# Substitutions in a minibinder against a DUF538 domain-containing protein

The binder covered two neighbouring surfaces of its target, a DUF538 domain-containing protein from Petrosaviidae: a leucine-rich patch of strands and loops, and a C-terminal helix that mixed hydrophobic and basic side chains. Nothing was measured at the bench; all structures and effects on binding were computed.

Target sequence: MASQTIESYREGAEIVRGDALCKKKSIELLEELNLPKGLFPLEDIEEFGYNRAVGFVWLVQKKKREHTFKKIKQVVSYAAEVTAFVEKGKLKKVMGVKVRELLLWLTVVEVFIEDATIGKITFKTSTGYPIAFMFLRSTLESKEREMQLRKRKIKEFLN

Starting binder sequence: NNFSESEEERITSYQYLIIRDFFEEGIEDQEEFTAYFSKKHGLSPETTRFLMRRLKEIFDEND

Modelled complex:
Amino acid sequence: MASQTIESYREGAEIVRGDALCKKKSIELLEELNLPKGLFPLEDIEEFGYNRAVGFVWLVQKKKREHTFKKIKQVVSYAAEVTAFVEKGKLKKVMGVKVRELLLWLTVVEVFIEDATIGKITFKTSTGYPIAFMFLRSTLESKEREMQLRKRKIKEFLN
Amino acid sequence: NNFSESEEERITSYQYLIIRDFFEEGIEDQEEFTAYFSKKHGLSPETTRFLMRRLKEIFDEND
């Protein structure tokens, strides 16, 4: 069942159902906004809605899902209902998205292009601390080892 | 669960700051860190210890 926010924006919205069409529409919207096409890697999508008059988008998938962006070694969690307000290059008031950082799930509140010339995209979290991602960078080969070392150091410190 | 969703998010935010400050400051003594963190963020030392105990539980679960 959709949230009250989704229900309040249905009138006048472009609403589609079915996984294939929802994926297509979400990718088309991301391209229109100059955001990465893979930003919403949802599956079994039941509904996509976009209220263009107010810039509100929602996606409803069958169940909560985690996705790993392999090139940047980042795990992101997507709730069954994901919503945002949109503008060129930015998602605002994001709901239903969390990023995994050192075993913590941090709530994402904004996503924006910080530097389009190098493809830098930033996830702003509710902690106020941004987590920046860079696409098409090869400097990530040692990140997994460094992350495991950091996790071990924190665990030792907390003991 | 004794904490609302918004309270849990606040706890997680402080836990992230604990991790960040640990790596940025290099304070390895728990009692020294507790005093530093509590003063910096306007928390009682008891609150900081609570946050650290919850964080330890997360790491012990190996998620």
């Amino acid at each position: 069942m959709a949230s009250q926010t989704i229900e309040s924006y249905r009138e006048g919205a472009e609403i589609v159902r079915g996984d294939a069409l929802c994926k297509k529409k979400s990718i088309e919207l991301l391209e229109e906004l100059n955001l990465p096409k893979g930003l919403f890697p949802l599956e079994d999508i039941e509904e996509f809605g976009y209220n263009r008059a107010v810039g509100f988008v929602w996606l409803v998938q069958k169940k909560k899902r985690e996705h790993t962006f392999k090139k940047i070694k980042q795990v992101v969690s997507y709730a069954a209902e994901v919503t945002a307000f949109v503008e060129k290059g930015k998602l605002k008031k994001v709901m239903g998205v969390k990023v995994r950082e050192l075993l913590l799930w941090l709530t994402v509140v904004e996503v924006f292009i910080e530097d389009a010339t190098i493809g830098k995209i930033t996830f702003k979290t509710s902690t106020g601390y941004p987590i920046a991602f860079m696409f098409l960078r090869s400097t990530l080969e040692s990140k997994e080892r460094e992350m495991q070392l950091r996790k071990r150091k924190i665990k030792e410190f907390l003991n | 669960n004794n904490f609302s969703e918004s309270e849990e998010e606040r706890i997680t935010s402080y836990q992230y700051l604990i991790i960040r400050d640990f790596f940025e400051e290099g304070i390895e003594d728990q009692e020294e860190f507790t005093a530093y963190f509590s003063k910096k963020h306007g928390l009682s030392p008891e609150t900081t210890r609570f946050l650290m105990r919850r964080l330890k539980e997360i790491f012990d679960e190996n998620d």

The 63-residue binder met the target with three helices. Residues numbered up to 63 below are the binder's, and higher numbers are the target's. Each mutant was compared with its parent, the best design at that point.

## E9L and F23Y

Binder E9 hydrogen-bonded to target T107, while F23 lay against R150, K153 and I154. Carrying E9L and F23Y, the modelled complex appeared less stable than the parent. No reliable pose emerged to show which substitution was responsible.

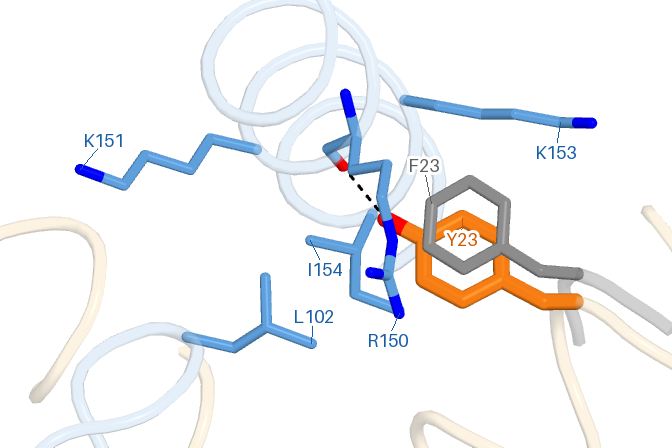
F23Y, with the old side chain in gray, the new one in orange, and target residues including R150, K153 and I154 in blue. In every panel, a dashed line is a polar contact in that particular model; a bond that most other predictions lack is treated as absent in the text.

## E28I

E28, in a binder loop, only grazed target F157. Evaluation of E28I suggested essentially unchanged predicted binding, and the parent was retained. The mutant's placement was uncertain, leaving the isoleucine's contacts unknown.

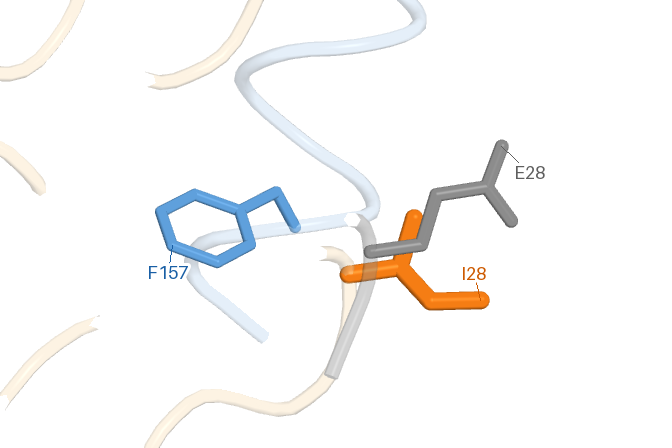
E28I beside target F157.

## F22Y

F22, in binder helix 1, rested on target K153, I154 and F157. With F22Y, the binder was expected to grip about as tightly as the parent, which was kept. Tyrosine retained K153 and F157 but left I154, suggesting that this last contact was dispensable.

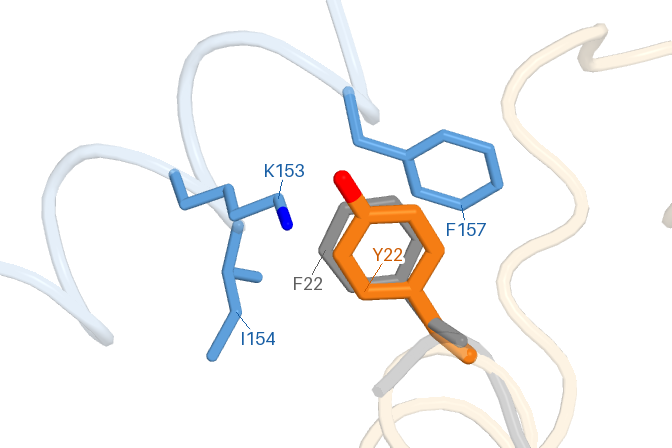
F22Y with target K153, I154 and F157.

## Y16I and D29L

Binder Y16 spanned target E101, L106, T127 and Y129, whereas loop residue D29 scarcely reached F157. Predicted binding after Y16I and D29L was worse than the parent's. The pose was unresolved; loss of the broad aromatic ring was a plausible cause, although it was not tested alone.

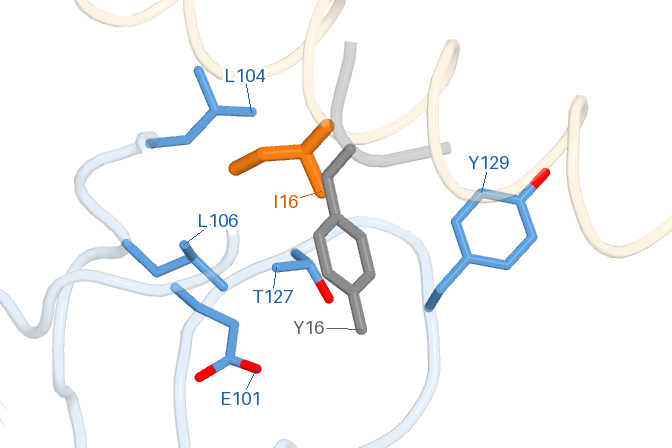
Y16I among target E101, L106, T127 and Y129.

## S13N

S13, in binder helix 1, made only marginal contact with target loop residues S126 and T127. Following S13N, computed affinity increased greatly, and this mutant became the parent. Asparagine hydrogen-bonded to S126 and settled against T127. Its longer polar side chain probably bridged a gap that serine could not, outweighing the lost contacts of I19 with target L104 and F22 with target I154.

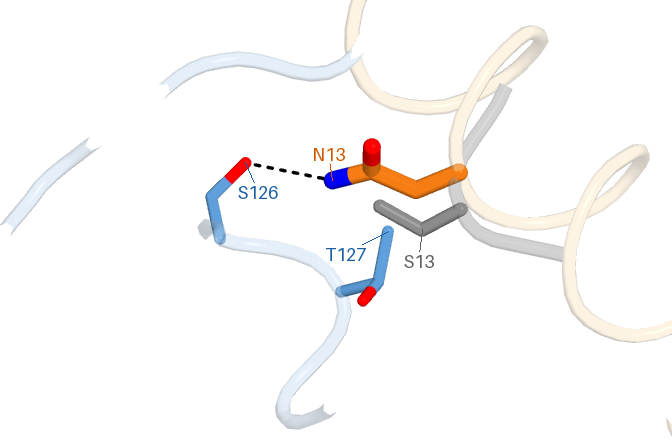
S13N beside target S126 and T127.

## E9L and K56N

Binder E9 now hydrogen-bonded to target T107 and S126, while K56 touched L158 and both touched and hydrogen-bonded to N159. The predicted affinity of the E9L and K56N mutant came out behind the parent's. N56 preserved the bond to N159, but leucine could form neither of the glutamate's bonds, making E9L the likelier cause.

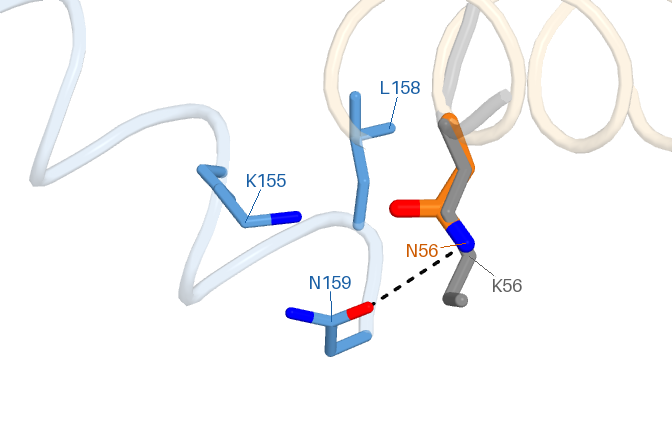
K56N with target K155, L158 and N159.

## L55I and N62Q

In binder helix 3, L55 contacted target L158 and N62 contacted L103. With L55I and N62Q, the computed complex appeared less stable than the parent. Both positions kept their partners; elsewhere, Y16 lost target L104 and F59 gained K155. These shifts offered no clear explanation.

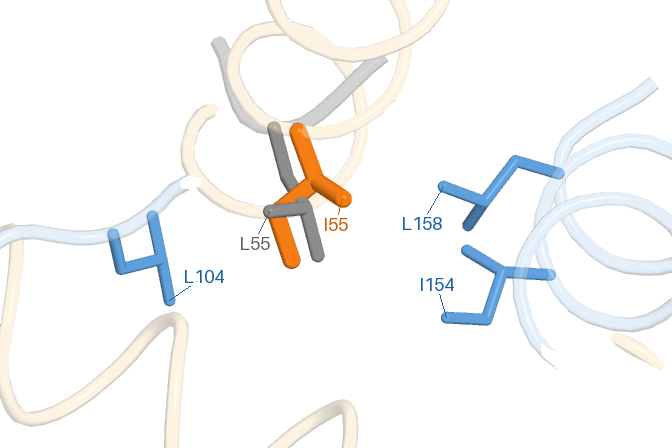
L55I with target L104, I154 and L158.

## F59E

F59, in binder helix 3, sat between target L103, K151 and I154. Modelling F59E suggested far poorer binding. No dependable pose was obtained, but a charged group was probably a poor replacement for a ring between nonpolar side chains, even with lysine nearby.

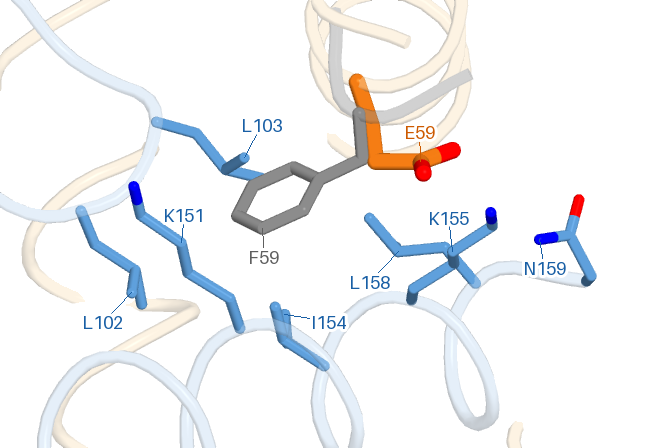
F59E among target L103, K151 and I154.

## F59N

F59N placed a neutral amide where the same ring had met target L103, K151 and I154. This binder was predicted to hold the target far more loosely than the parent did. It too could not be placed reliably. Charge alone therefore seemed insufficient to explain F59E, since both substitutions removed a large aromatic surface.

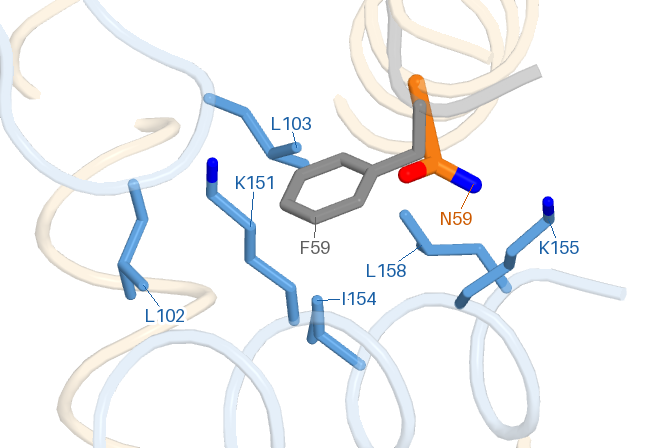
F59N among target L103, K151 and I154.

## I19V and F33W

Binder I19 bridged target L102 and I154, and F33 in helix 2 leaned on F157. After I19V and F33W, modelled binding was worse than the parent's. The shorter valine lost L102, tryptophan stayed on F157, and Q30 lost its hydrogen bond to the target L158 backbone. Either reduced reach or added bulk could have been responsible.

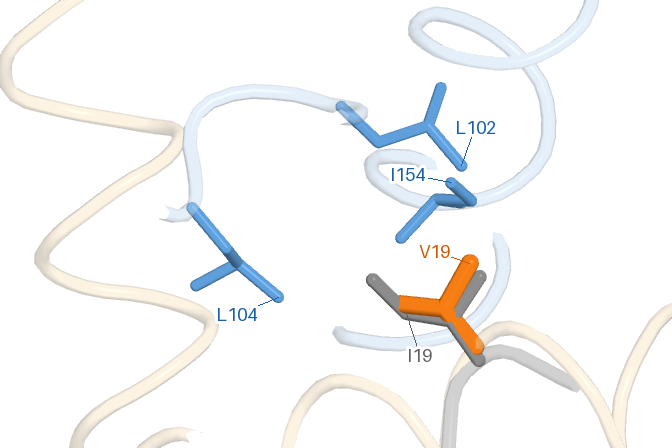
I19V with target L102, L104 and I154.

## Q15T

Q15, in binder helix 1, lay against target L104. Following Q15T, predicted affinity decreased relative to the parent. Threonine hardly reached L104, suggesting that this position needed a longer side chain, although several contacts elsewhere also shifted.

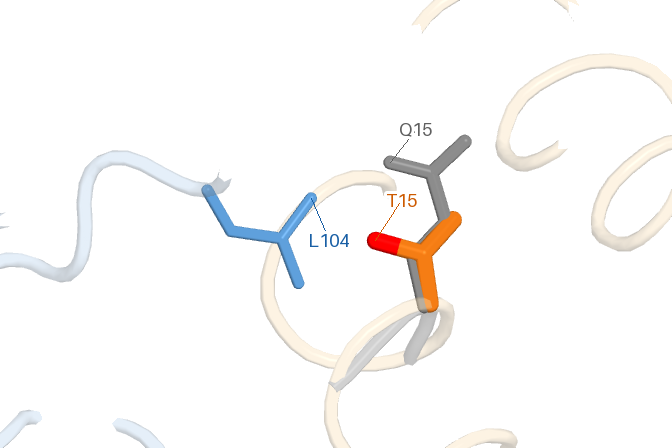
Q15T beside target L104.

## E9R and F22Y

Binder E9 hydrogen-bonded to target T107 and S126, and F22 touched K153 and F157. In computed affinity, the E9R and F22Y mutant trailed the parent. Arginine still touched T107 but made neither bond, and tyrosine kept only F157. Because F22Y had been neutral in an earlier parent, E9R was the more probable cause.

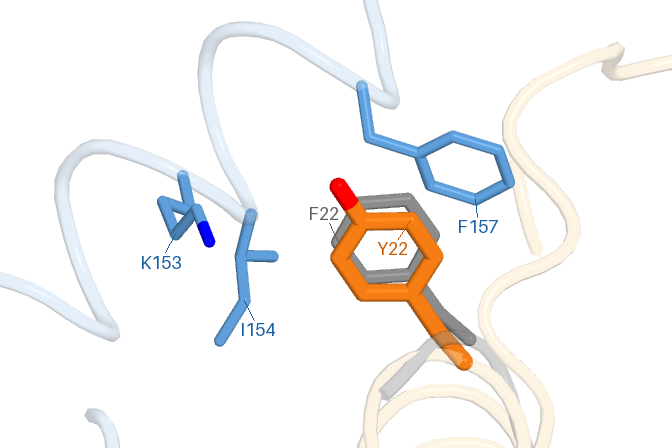
F22Y near target K153, I154 and F157.

## N13G

N13G removed the binder side chain that hydrogen-bonded to target S126 and rested on T127. The modelled complex appeared far less stable than the parent. Glycine lost the bond and merely brushed T127, while Y16 lost target L104 and T127. This supported an anchoring role for asparagine, though glycine may also have loosened the helix.

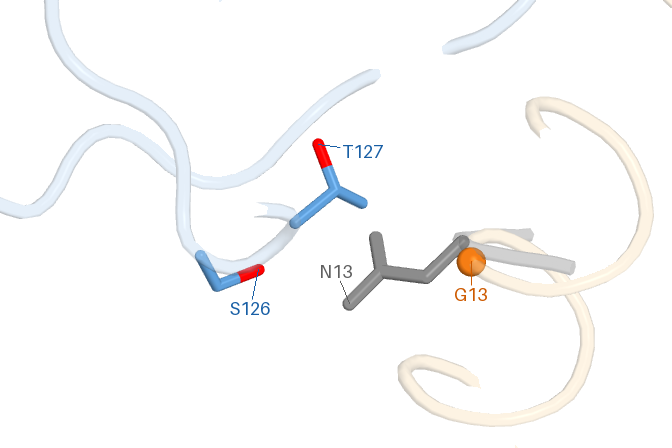
N13G beside target S126 and T127.

## E9Q and Q30E

Binder E9 bonded to target T107 and S126, while Q30 in helix 2 hydrogen-bonded to the backbone of F157 and L158. Calculations on E9Q with Q30E suggested poorer binding. Q9 kept only the T107 bond, and E30 lost both backbone bonds, probably because glutamate lacks the amide's hydrogen-bond donor. Either loss could have contributed.

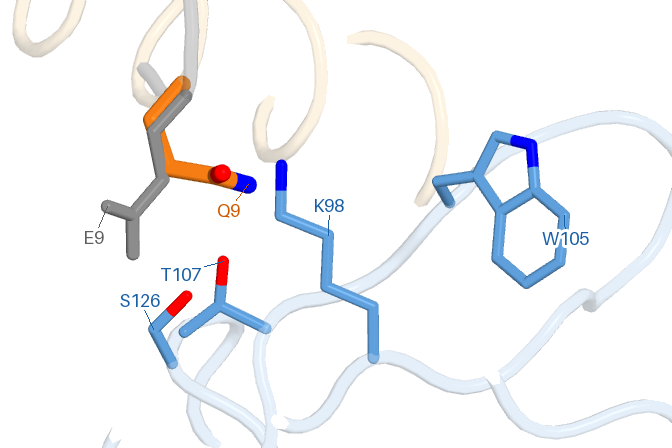
E9Q with target W105, T107 and S126.

## Q15M and F22I

Binder Q15 contacted target L104, and F22 contacted K153 and F157. Once Q15M and F22I were made, the binder was expected to grip more tightly than the parent, and both were carried forward. Methionine stayed on L104, isoleucine touched only F157, and M52 lost target F157. A long nonpolar side chain plausibly suited L104 better than an amide did, but neither substitution was tested alone.

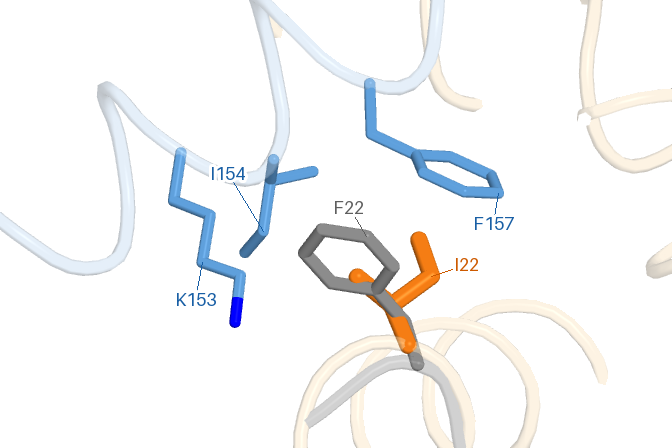
F22I with target K153, I154 and F157.

## L17F and F59Y

Binder L17 touched target Y129, while F59 lay among L103, K151 and I154. Predicted binding after L17F and F59Y was better than the parent's, and this mutant replaced it. F17 reached T127 as well as Y129. Y59 kept the ring's contacts and added a hydrogen bond to the target L102 backbone, while I19 gained L104 and I58 gained L103. Both wider packing and the new bond may have helped.

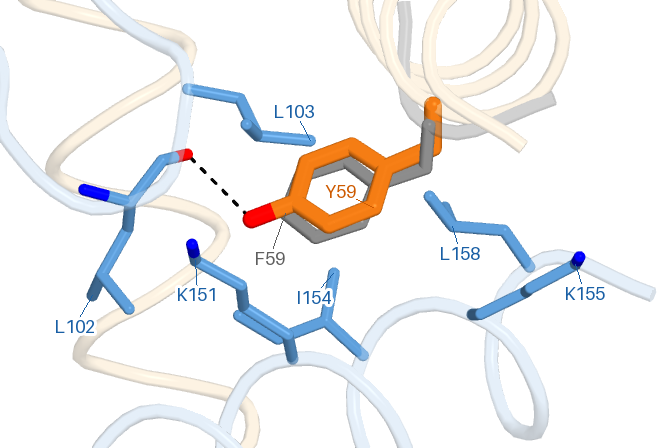
F59Y among target L102, L103, K151 and I154.

## I19Y and F33I

Binder I19 nestled against target L102, L104 and I154, and F33 met F157. Following I19Y and F33I, computed affinity decreased relative to the parent. Both positions kept their partners and Y19 added a hydrogen bond to the L102 backbone, although M52 lost target L158. The contacts did not readily explain the decline.

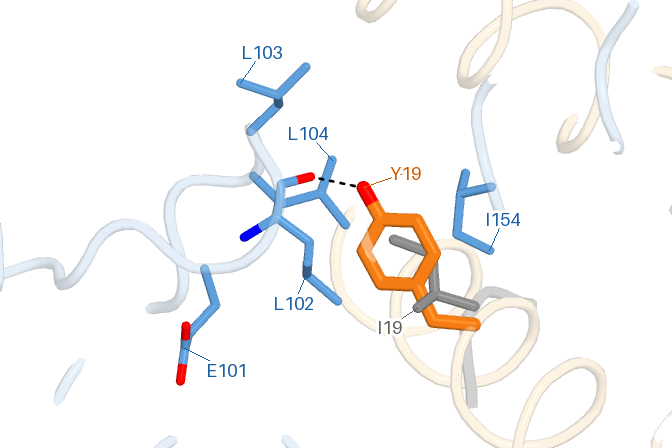
I19Y with target L102, L104 and I154.

## The resulting design and the target's preferences

The best design carried S13N, Q15M, L17F, F22I and F59Y. It was predicted to bind far better than the starting binder, and its interface was modelled with confidence.

Final binder sequence: NNFSESEEERITNYMYFIIRDIFEEGIEDQEEFTAYFSKKHGLSPETTRFLMRRLKEIYDEND

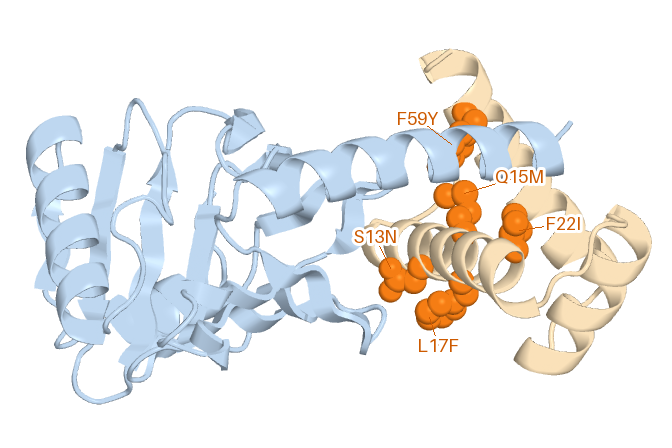
The whole final complex, with the target in pale blue, the binder in pale orange, and side chains that differ from the start as orange spheres.

The predictions most clearly favored asparagine at binder position 13, bonded to target S126, and an aromatic ring at 59, between target L103, K151 and I154. Tyrosine at 59 also reached the L102 backbone. It was favored jointly with phenylalanine at 17, on target T127 and Y129, just as methionine at 15, on target L104, was favored jointly with isoleucine at 22, on F157.

Less directly, paired substitutions supported keeping the hydrogen-bonding residues E9 and Q30, the aromatic rings of Y16, F23 and F33, and the medium-sized aliphatic I19 and L55. The predictions argued strongly against glycine at 13 and small polar or acidic residues at 59, and also against shortening position 15 to threonine. Overall, they favored hydrophobic coverage of both the target's leucine-rich patch and its C-terminal helix, flanked by polar side chains long enough to reach their hydrogen-bond partners.